Target, molybdopterin oxidoreductase: MEKRELTCIVCPNGCHLVVEVEGKEIVNISGYECKRGLKYAEDEIIMPKRTLTTTVKAEGGHLPVVSVRTKEPIPKELLNKAVYELSRITVKPPINVGDVIVKNILSTGVDVIATRALYSK

Starting minibinder, 92 residues: MTLEELLKNPEKFAEEIFGGDKELMKELLKLPNVVFVLGPEYGDDIEVHVPRTKEEGRAILMIMAENILEAAKDPNFKYDYIEIIFEEEFFQ

A model of the two together, with the target as the first chain:
Amino acid sequence: MEKRELTCIVCPNGCHLVVEVEGKEIVNISGYECKRGLKYAEDEIIMPKRTLTTTVKAEGGHLPVVSVRTKEPIPKELLNKAVYELSRITVKPPINVGDVIVKNILSTGVDVIATRALYSK
Amino acid sequence: MTLEELLKNPEKFAEEIFGGDKELMKELLKLPNVVFVLGPEYGDDIEVHVPRTKEEGRAILMIMAENILEAAKDPNFKYDYIEIIFEEEFFQ
């Protein structure tokens, strides 16, 4: 049995959460004071999420690629598919930091945005 | 995770980075070049680049160098692992 300790970031009290895990299964969650804290603990253990940074092909830009990232973390299990999907996209300048390159990547509700500007040649 | 650890335990790498789908990981690794960068909170941030041409590879290296320089200026920033995987022929 493994214990994972978290600080709840969705609760104003900053609850100290303890999640007991056996393999991939949650055995117990304690320290939460509300449903949001419970949900937060479950999400961090059962569906780990990651912010993905990658590059997308660009045509006609001062660089042949533009740096992008997911605006929010996405499920870890979708990272490979996200990289694959983004590797097949081509964009054109001008691109500004924060521009949405892909909306709702893999139906996650998360947009992929540019992290660097791309200028025309 | 180091390159040696990755080569010995692809299933563990798949579980840590790609949610345990080692078949999709094998498919990704068939691409000519893949670059992985793990952030300071292991598994919280991931950087993956797939250069398809020498020009893209050079641009990606320049972008990564700028990111590393910015990280070096931050005394609180920690990288646990940086791995770059390129097929030798990509840069010929």

The target site comprised strand residues T51 to T55, K57, V65 and S67, helix residues L79, N80, V83, Y84 and S87, and loop residues K49, R50, P64 and R116. All structures and binding effects described here were computed, not measured. The starting binder, the first lead, could not be placed reliably on the target.

Design 1, E to Y at position 56 in the binder's fourth helix, ranked lower than the start. Neither version had a dependable pose, so contacts could not explain the result.

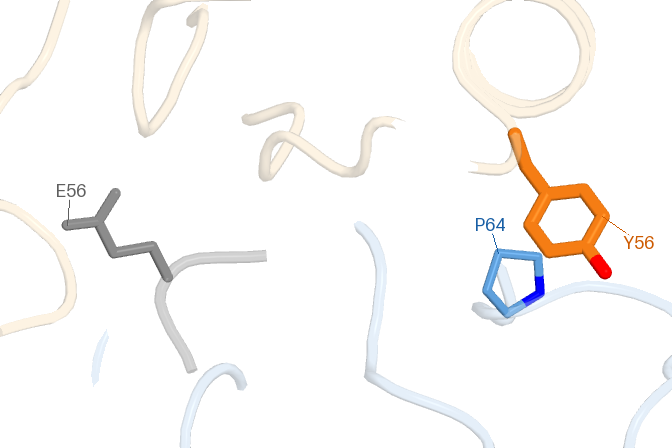
E to Y at position 56 near target P64, with the old side chain gray, the new one orange and target residues blue. Each close-up shows one of several predicted models, with close polar atoms joined by dashes; the text goes by what most predictions agree on, which may be fewer bonds.

Design 2 combined E to D at position 16, D to Q at position 44 and H to S at position 49, and came out behind in the prediction. The edits lay in the second helix, a loop and the second strand, respectively. The binder's placement remained uncertain, and no single edit could be blamed.

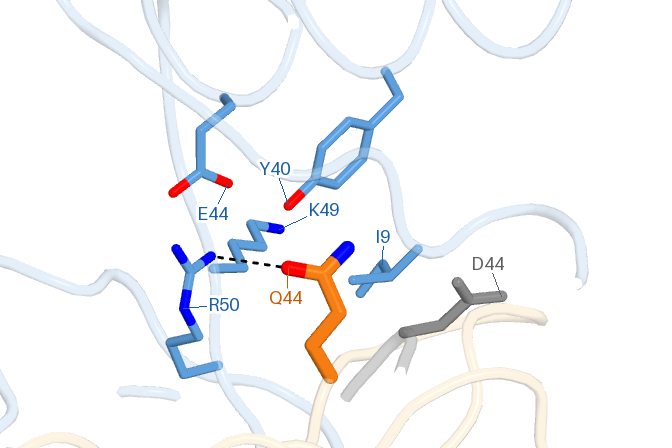
D to Q at position 44, overlaid on the new pose with target I9, Y40, E44, K49 and R50.

Design 3, N to D at position 33 and N to D at position 67, was computed to be favorable. The binder now had a credible pose, in which D67 on its fourth helix formed a salt bridge with target R116, while loop residue D33 made no consistent contact. The charge pair was the likelier cause, though neither edit was tested alone. Both were carried forward in the current lead.

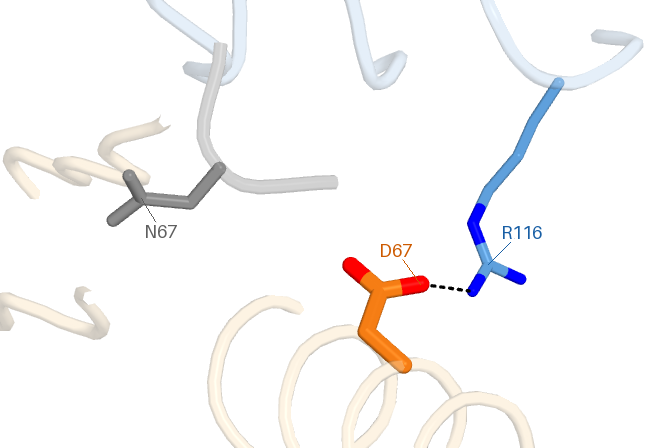
N to D at position 67, overlaid on the new pose with target R116.

Design 4 made D to N at position 45, E to D at position 66 and D to E at position 67, and ranked lower. Binder D45 had grazed target T51, whereas N45 hydrogen-bonded to T53. At target R116, the shorter D66 kept a salt bridge but lost its packing, and the longer E67 lost its bridge, only brushing target S67. The pose shifted, binder F90 lost its backbone hydrogen bond to target N80, and binder R52 switched its bond to the backbone of target S87. Acid length may have mattered as well as charge.

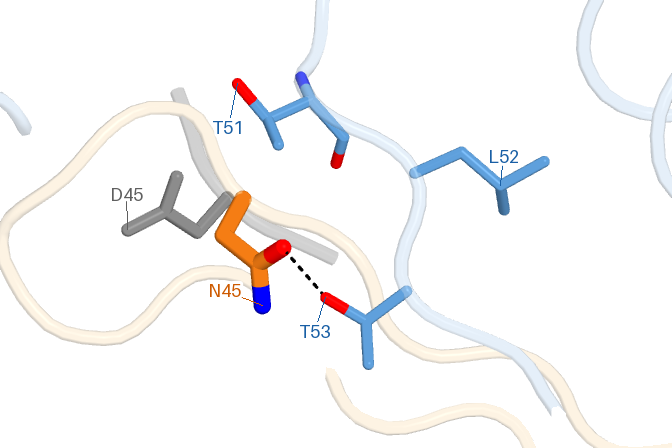
D to N at position 45, with target T51, L52 and T53.

Design 5, E to K at position 55 and F to H at position 77, was predicted to be neutral and was not kept. Binder E55 had only skimmed target P64, and K55 sat near the like charge of target K121. Loop position 77 had no lasting contact either way. Both positions appeared peripheral.

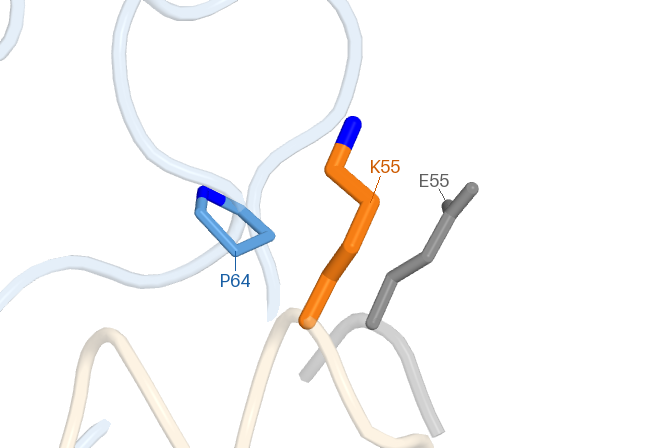
E to K at position 55, with target P64.

Design 6 paired E to M at position 56 with A to G at position 59 and was computed to be unfavorable. Binder E56 had rested against target P64 and V65, while M56 lay against target K57 and V65. A59 had fitted against P64, but G59 only grazed P64 and V65. Looser cover of the proline, or glycine's tendency to destabilize helices, could account for the result.

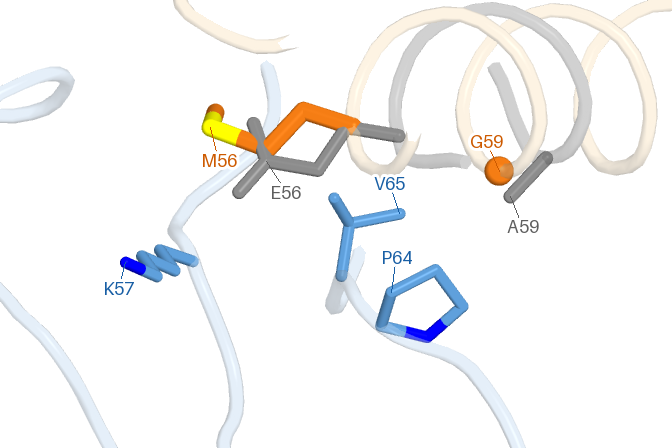
E to M at position 56 and A to G at position 59, with target K57, P64 and V65.

Design 7, D to N at position 44 and E to W at position 56, came out far behind in the prediction. In the current lead, D44 shared a backbone hydrogen bond with target T51, and E56 met target P64 and V65. The variant had no reliable placement. Since asparagine can make the same backbone bond, the bulky tryptophan was a reasonable suspect, though the lost charge at position 44 could also have counted.

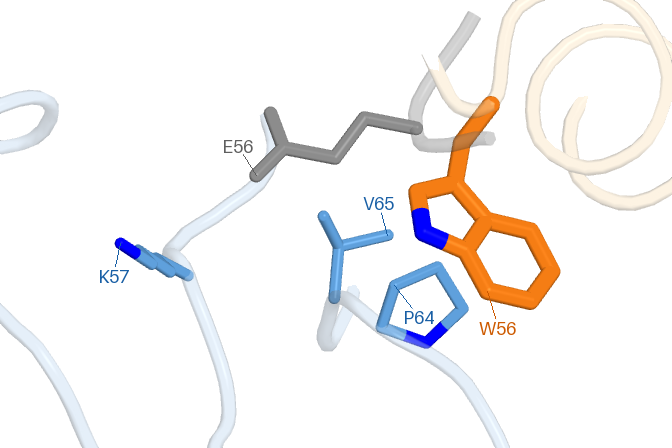
E to W at position 56, with target K57, P64 and V65.

In design 8, H to I at position 49 was predicted to be strongly deleterious. From the binder's second strand, H49 had lain against target T54 and T55 and hydrogen-bonded to T55. With isoleucine, the pose became uncertain. A branched hydrocarbon cannot make a side-chain hydrogen bond, so these threonines probably suited the flat, polar ring better.

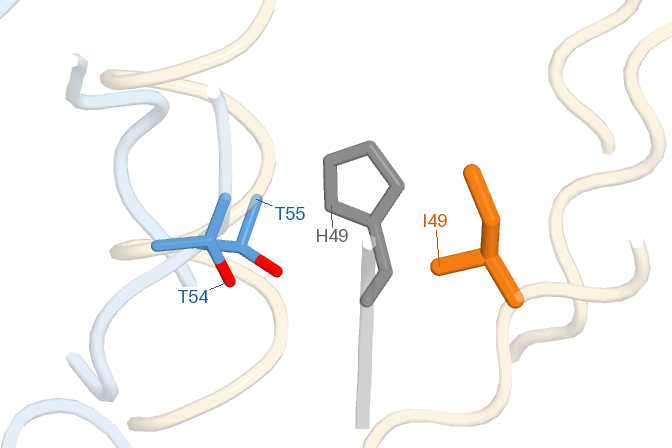
H to I at position 49, overlaid on the earlier pose with target T54 and T55.

Design 9, V to F at position 50 and E to K at position 56, ranked far lower. Binder V50 had lightly touched target V83, and E56 had covered target P64 and V65, but no trustworthy pose remained. Phenylalanine may have crowded the target helix, or lysine may have been repelled by target K57.

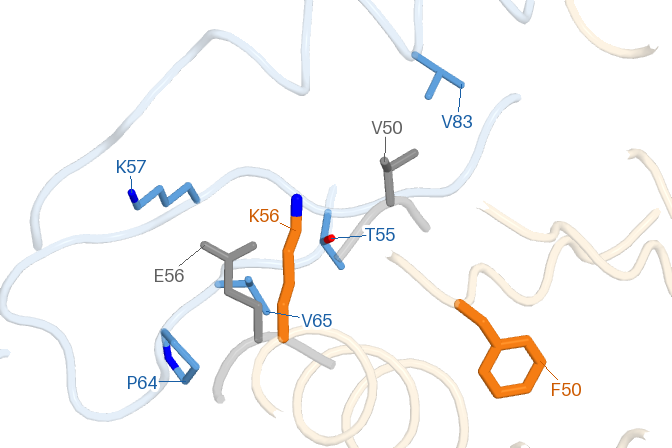
E to K at position 56 and V to F at position 50, with target T55, K57, P64, V65 and V83.

Design 10 made E to L at position 11, in the second helix, and was predicted to be harmful. Neither residue engaged the target consistently, so the contacts left this unexplained.

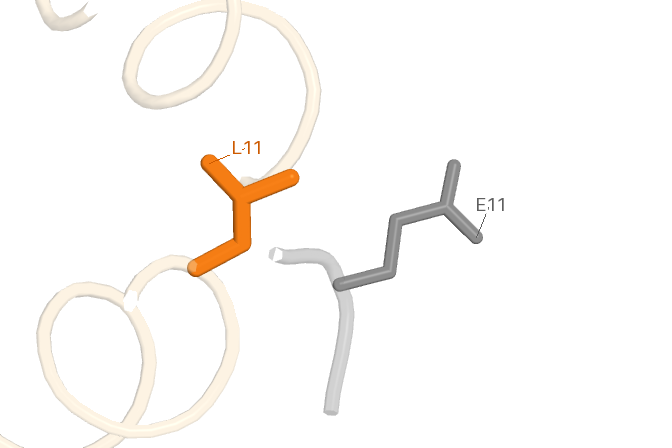
E to L at position 11, overlaid on the new pose with no target residue close enough to draw.

Design 11, Y to E at position 42 and F to Y at position 90, ranked about level with the current lead. Loop position 42 had no stable contact before or after. Binder Y90 retained the packing and backbone hydrogen bond of F90 with target N80, adding another bond to N80 and contact with target V83. The added contacts brought no net predicted gain in this pairing, and the edits were dropped.

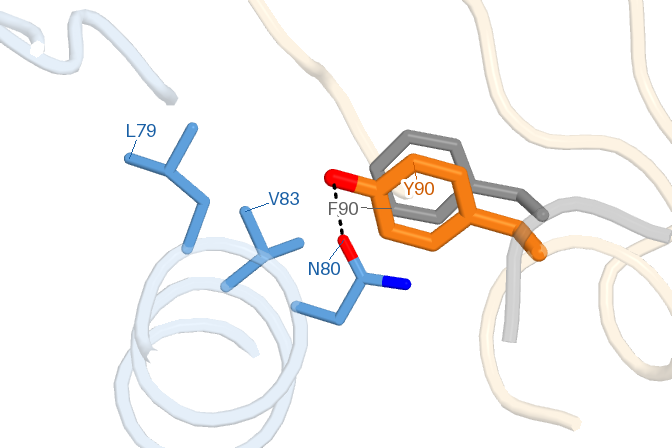
F to Y at position 90, with target L79, N80 and V83.

Design 12, I to N at position 46, was computed to be highly unfavorable. I46 had joined the binder's second strand to the target's through backbone hydrogen bonds with T51 and T53, its side chain nestling against target L52 and L79. The variant could not be placed with confidence. A polar amide probably fitted that greasy patch poorly, undermining the strand pairing too.

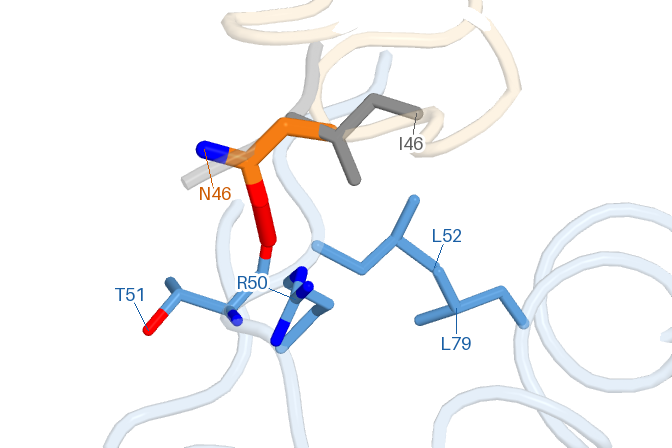
I to N at position 46, with target R50, T51, L52 and L79.

With I to D at position 63, design 13 ranked far lower. Binder I63, on the fourth helix, had leaned against target R116, and aspartate left no well-defined pose. Although an acid might seem a natural partner for arginine, this spot apparently called for nonpolar bulk, which can lie along an arginine side chain.

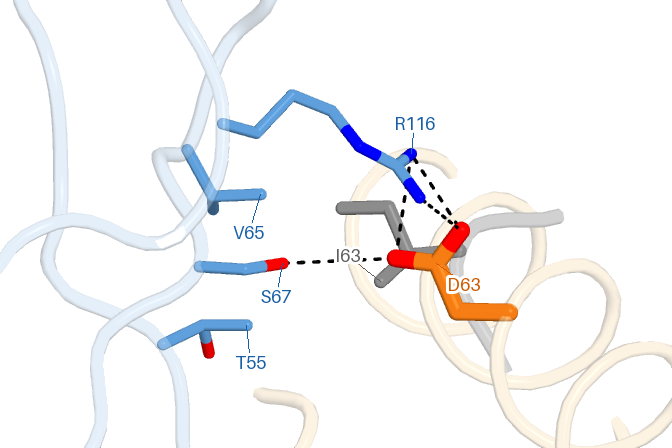
I to D at position 63, with target T55, V65, S67 and R116.

Design 14, R to T at position 52, was predicted to be deleterious. Binder loop residue R52 had hydrogen-bonded to target S87, whereas T52 merely brushed target K57. Threonine was probably too short to reach the serine.

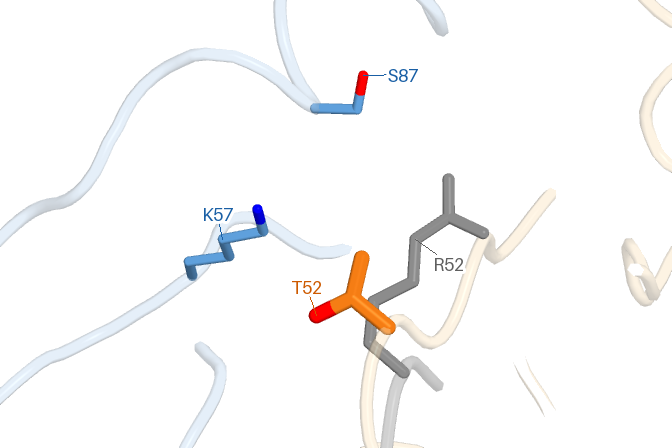
R to T at position 52, with target K57 and S87.

Design 15 joined E to Q at position 47 with A to L at position 59 and came out far behind in the prediction. Binder E47 had sat against target T53, and A59 against target P64. The variant's pose was unresolved. Leucine may have been too large for the space by the proline, although the loss of the acid was not tested separately.

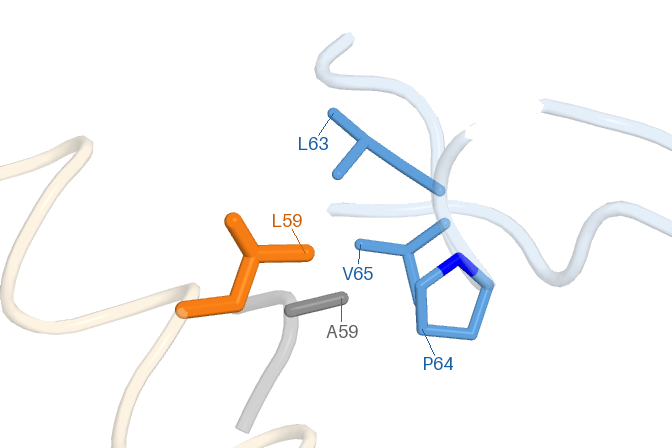
A to L at position 59, with target L63, P64 and V65.

Design 16, L to I at position 3, I to A at position 63 and F to L at position 91, was predicted to be very harmful. Binder L3 had made no regular contact, but I63 had met target R116, and F91 had covered target V83 and Y84. No convincing pose survived, plausibly because two hydrophobic contact residues shrank at once.

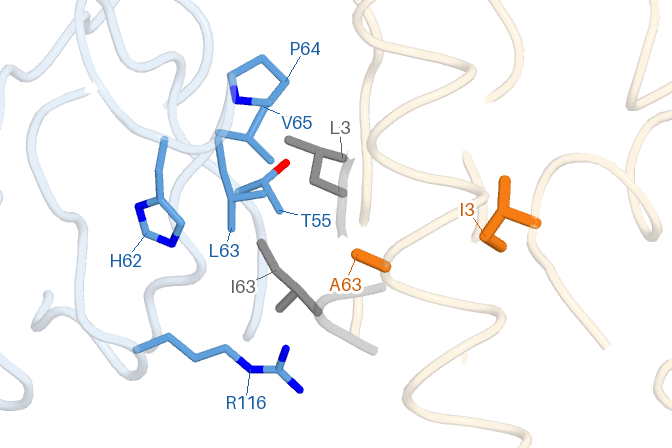
I to A at position 63 and L to I at position 3, with target residues including T55, P64, V65 and R116.

Design 17, D to N at position 21, K to S at position 30 and G to K at position 57, came out ahead in the prediction. These binder positions, in a loop and the third and fourth helices, had no persistent target contact before or after, and binder I46 lost its contact with target L79. The contacts did not explain the gain, though replacing a helical glycine may have steadied the fold. All three edits passed into the current lead.

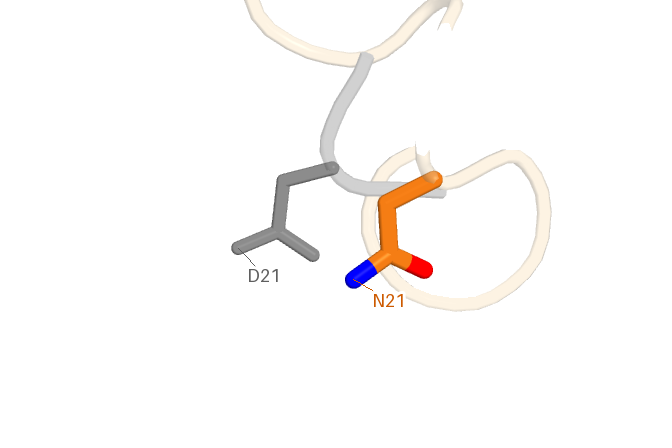
D to N at position 21, overlaid on the new pose with no target residue within drawing range.

Design 18 combined E to M at position 47, H to I at position 49 and I to L at position 63, and ranked far lower. Binder E47 had contacted target T53, and I63 target R116. H49 had rested on target T54 and T55, hydrogen-bonding to both the backbone and side chain of T55. The variant lacked a secure pose. The same isoleucine at position 49 had been very costly alone in design 8, so the other two edits could not be judged.

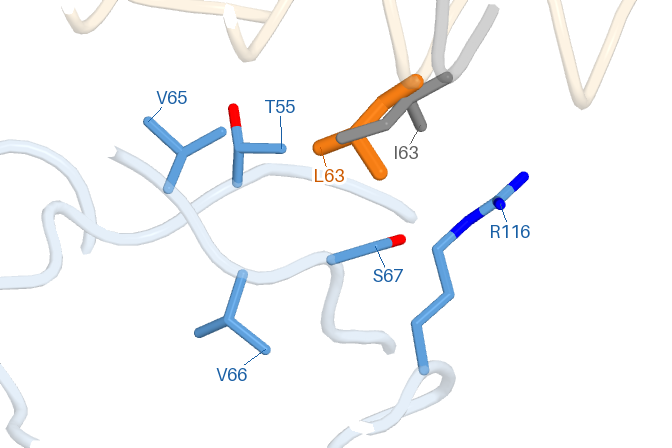
I to L at position 63, overlaid on the earlier pose with target T55, V65, V66, S67 and R116.

Design 19, F to Q at position 18, was predicted to be strongly beneficial and became the current lead. Neither residue at this second-helix position held a contact with the target. Elsewhere, binder G43 lost a backbone hydrogen bond to target R50, and binder F91 lost contact with target N80. These changes did not account for the gain, which may have arisen within the binder's own fold.

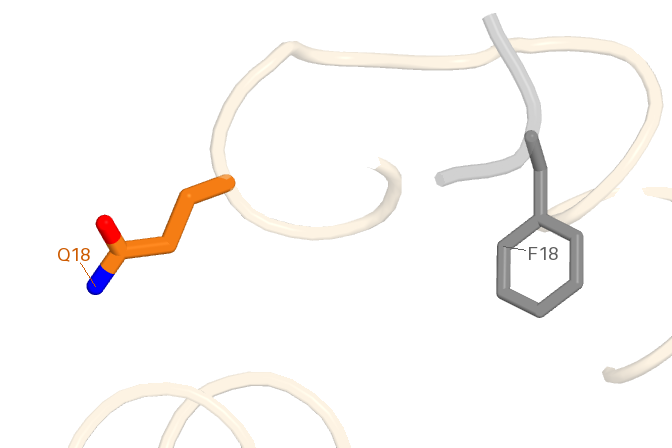
F to Q at position 18, overlaid on the new pose with no target residue near enough to show.

Design 19 was the best overall, ranking far higher than the start, with a confidently predicted interface. It carried F to Q at position 18, D to N at position 21, K to S at position 30, G to K at position 57, and N to D at positions 33 and 67.

Final sequence: MTLEELLKNPEKFAEEIQGGNKELMKELLSLPDVVFVLGPEYGDDIEVHVPRTKEEKRAILMIMAEDILEAAKDPNFKYDYIEIIFEEEFFQ

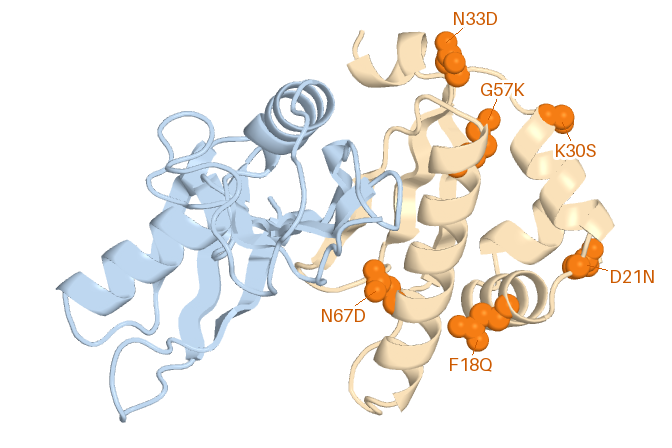
The whole final complex, with the target pale blue, the binder pale orange and side chains that differ from the start as orange spheres.

The predictions favored a binder that laid a strand alongside target T51 to T55, with backbone hydrogen bonds from binder D44, I46 and V48. Hydrophobic I46 and V48 covered target L52, with V48 also reaching V83, and the polar ring of H49 bonded to target T55. On either side, binder D44 formed a salt bridge with target R50, and the long R52 reached target S87. Single edits supported the choices at positions 46, 49 and 52.

On the binder's fourth helix, the favored pattern was nonpolar I63 against target R116, with the acids E66 and D67 pairing with its charge. Small A59 fitted against target P64, and E56 met target P64 and V65 while bridging to target K57. In the fifth helix, aromatic F90 and F91 covered target N80, V83 and Y84, and tyrosine appeared tolerable at position 90.

The predictions argued against a polar residue at binder position 46, an aliphatic one at 49, a short one at 52 and an acid at 63. Less certainly, since the evidence came mostly from combined edits, they disfavored replacing E56, resizing A59, swapping the acids at 66 and 67, or shrinking I63 and F91. They also favored attention to positions away from the interface, where glutamine in place of F18 brought a large computed gain without a steady contact of its own.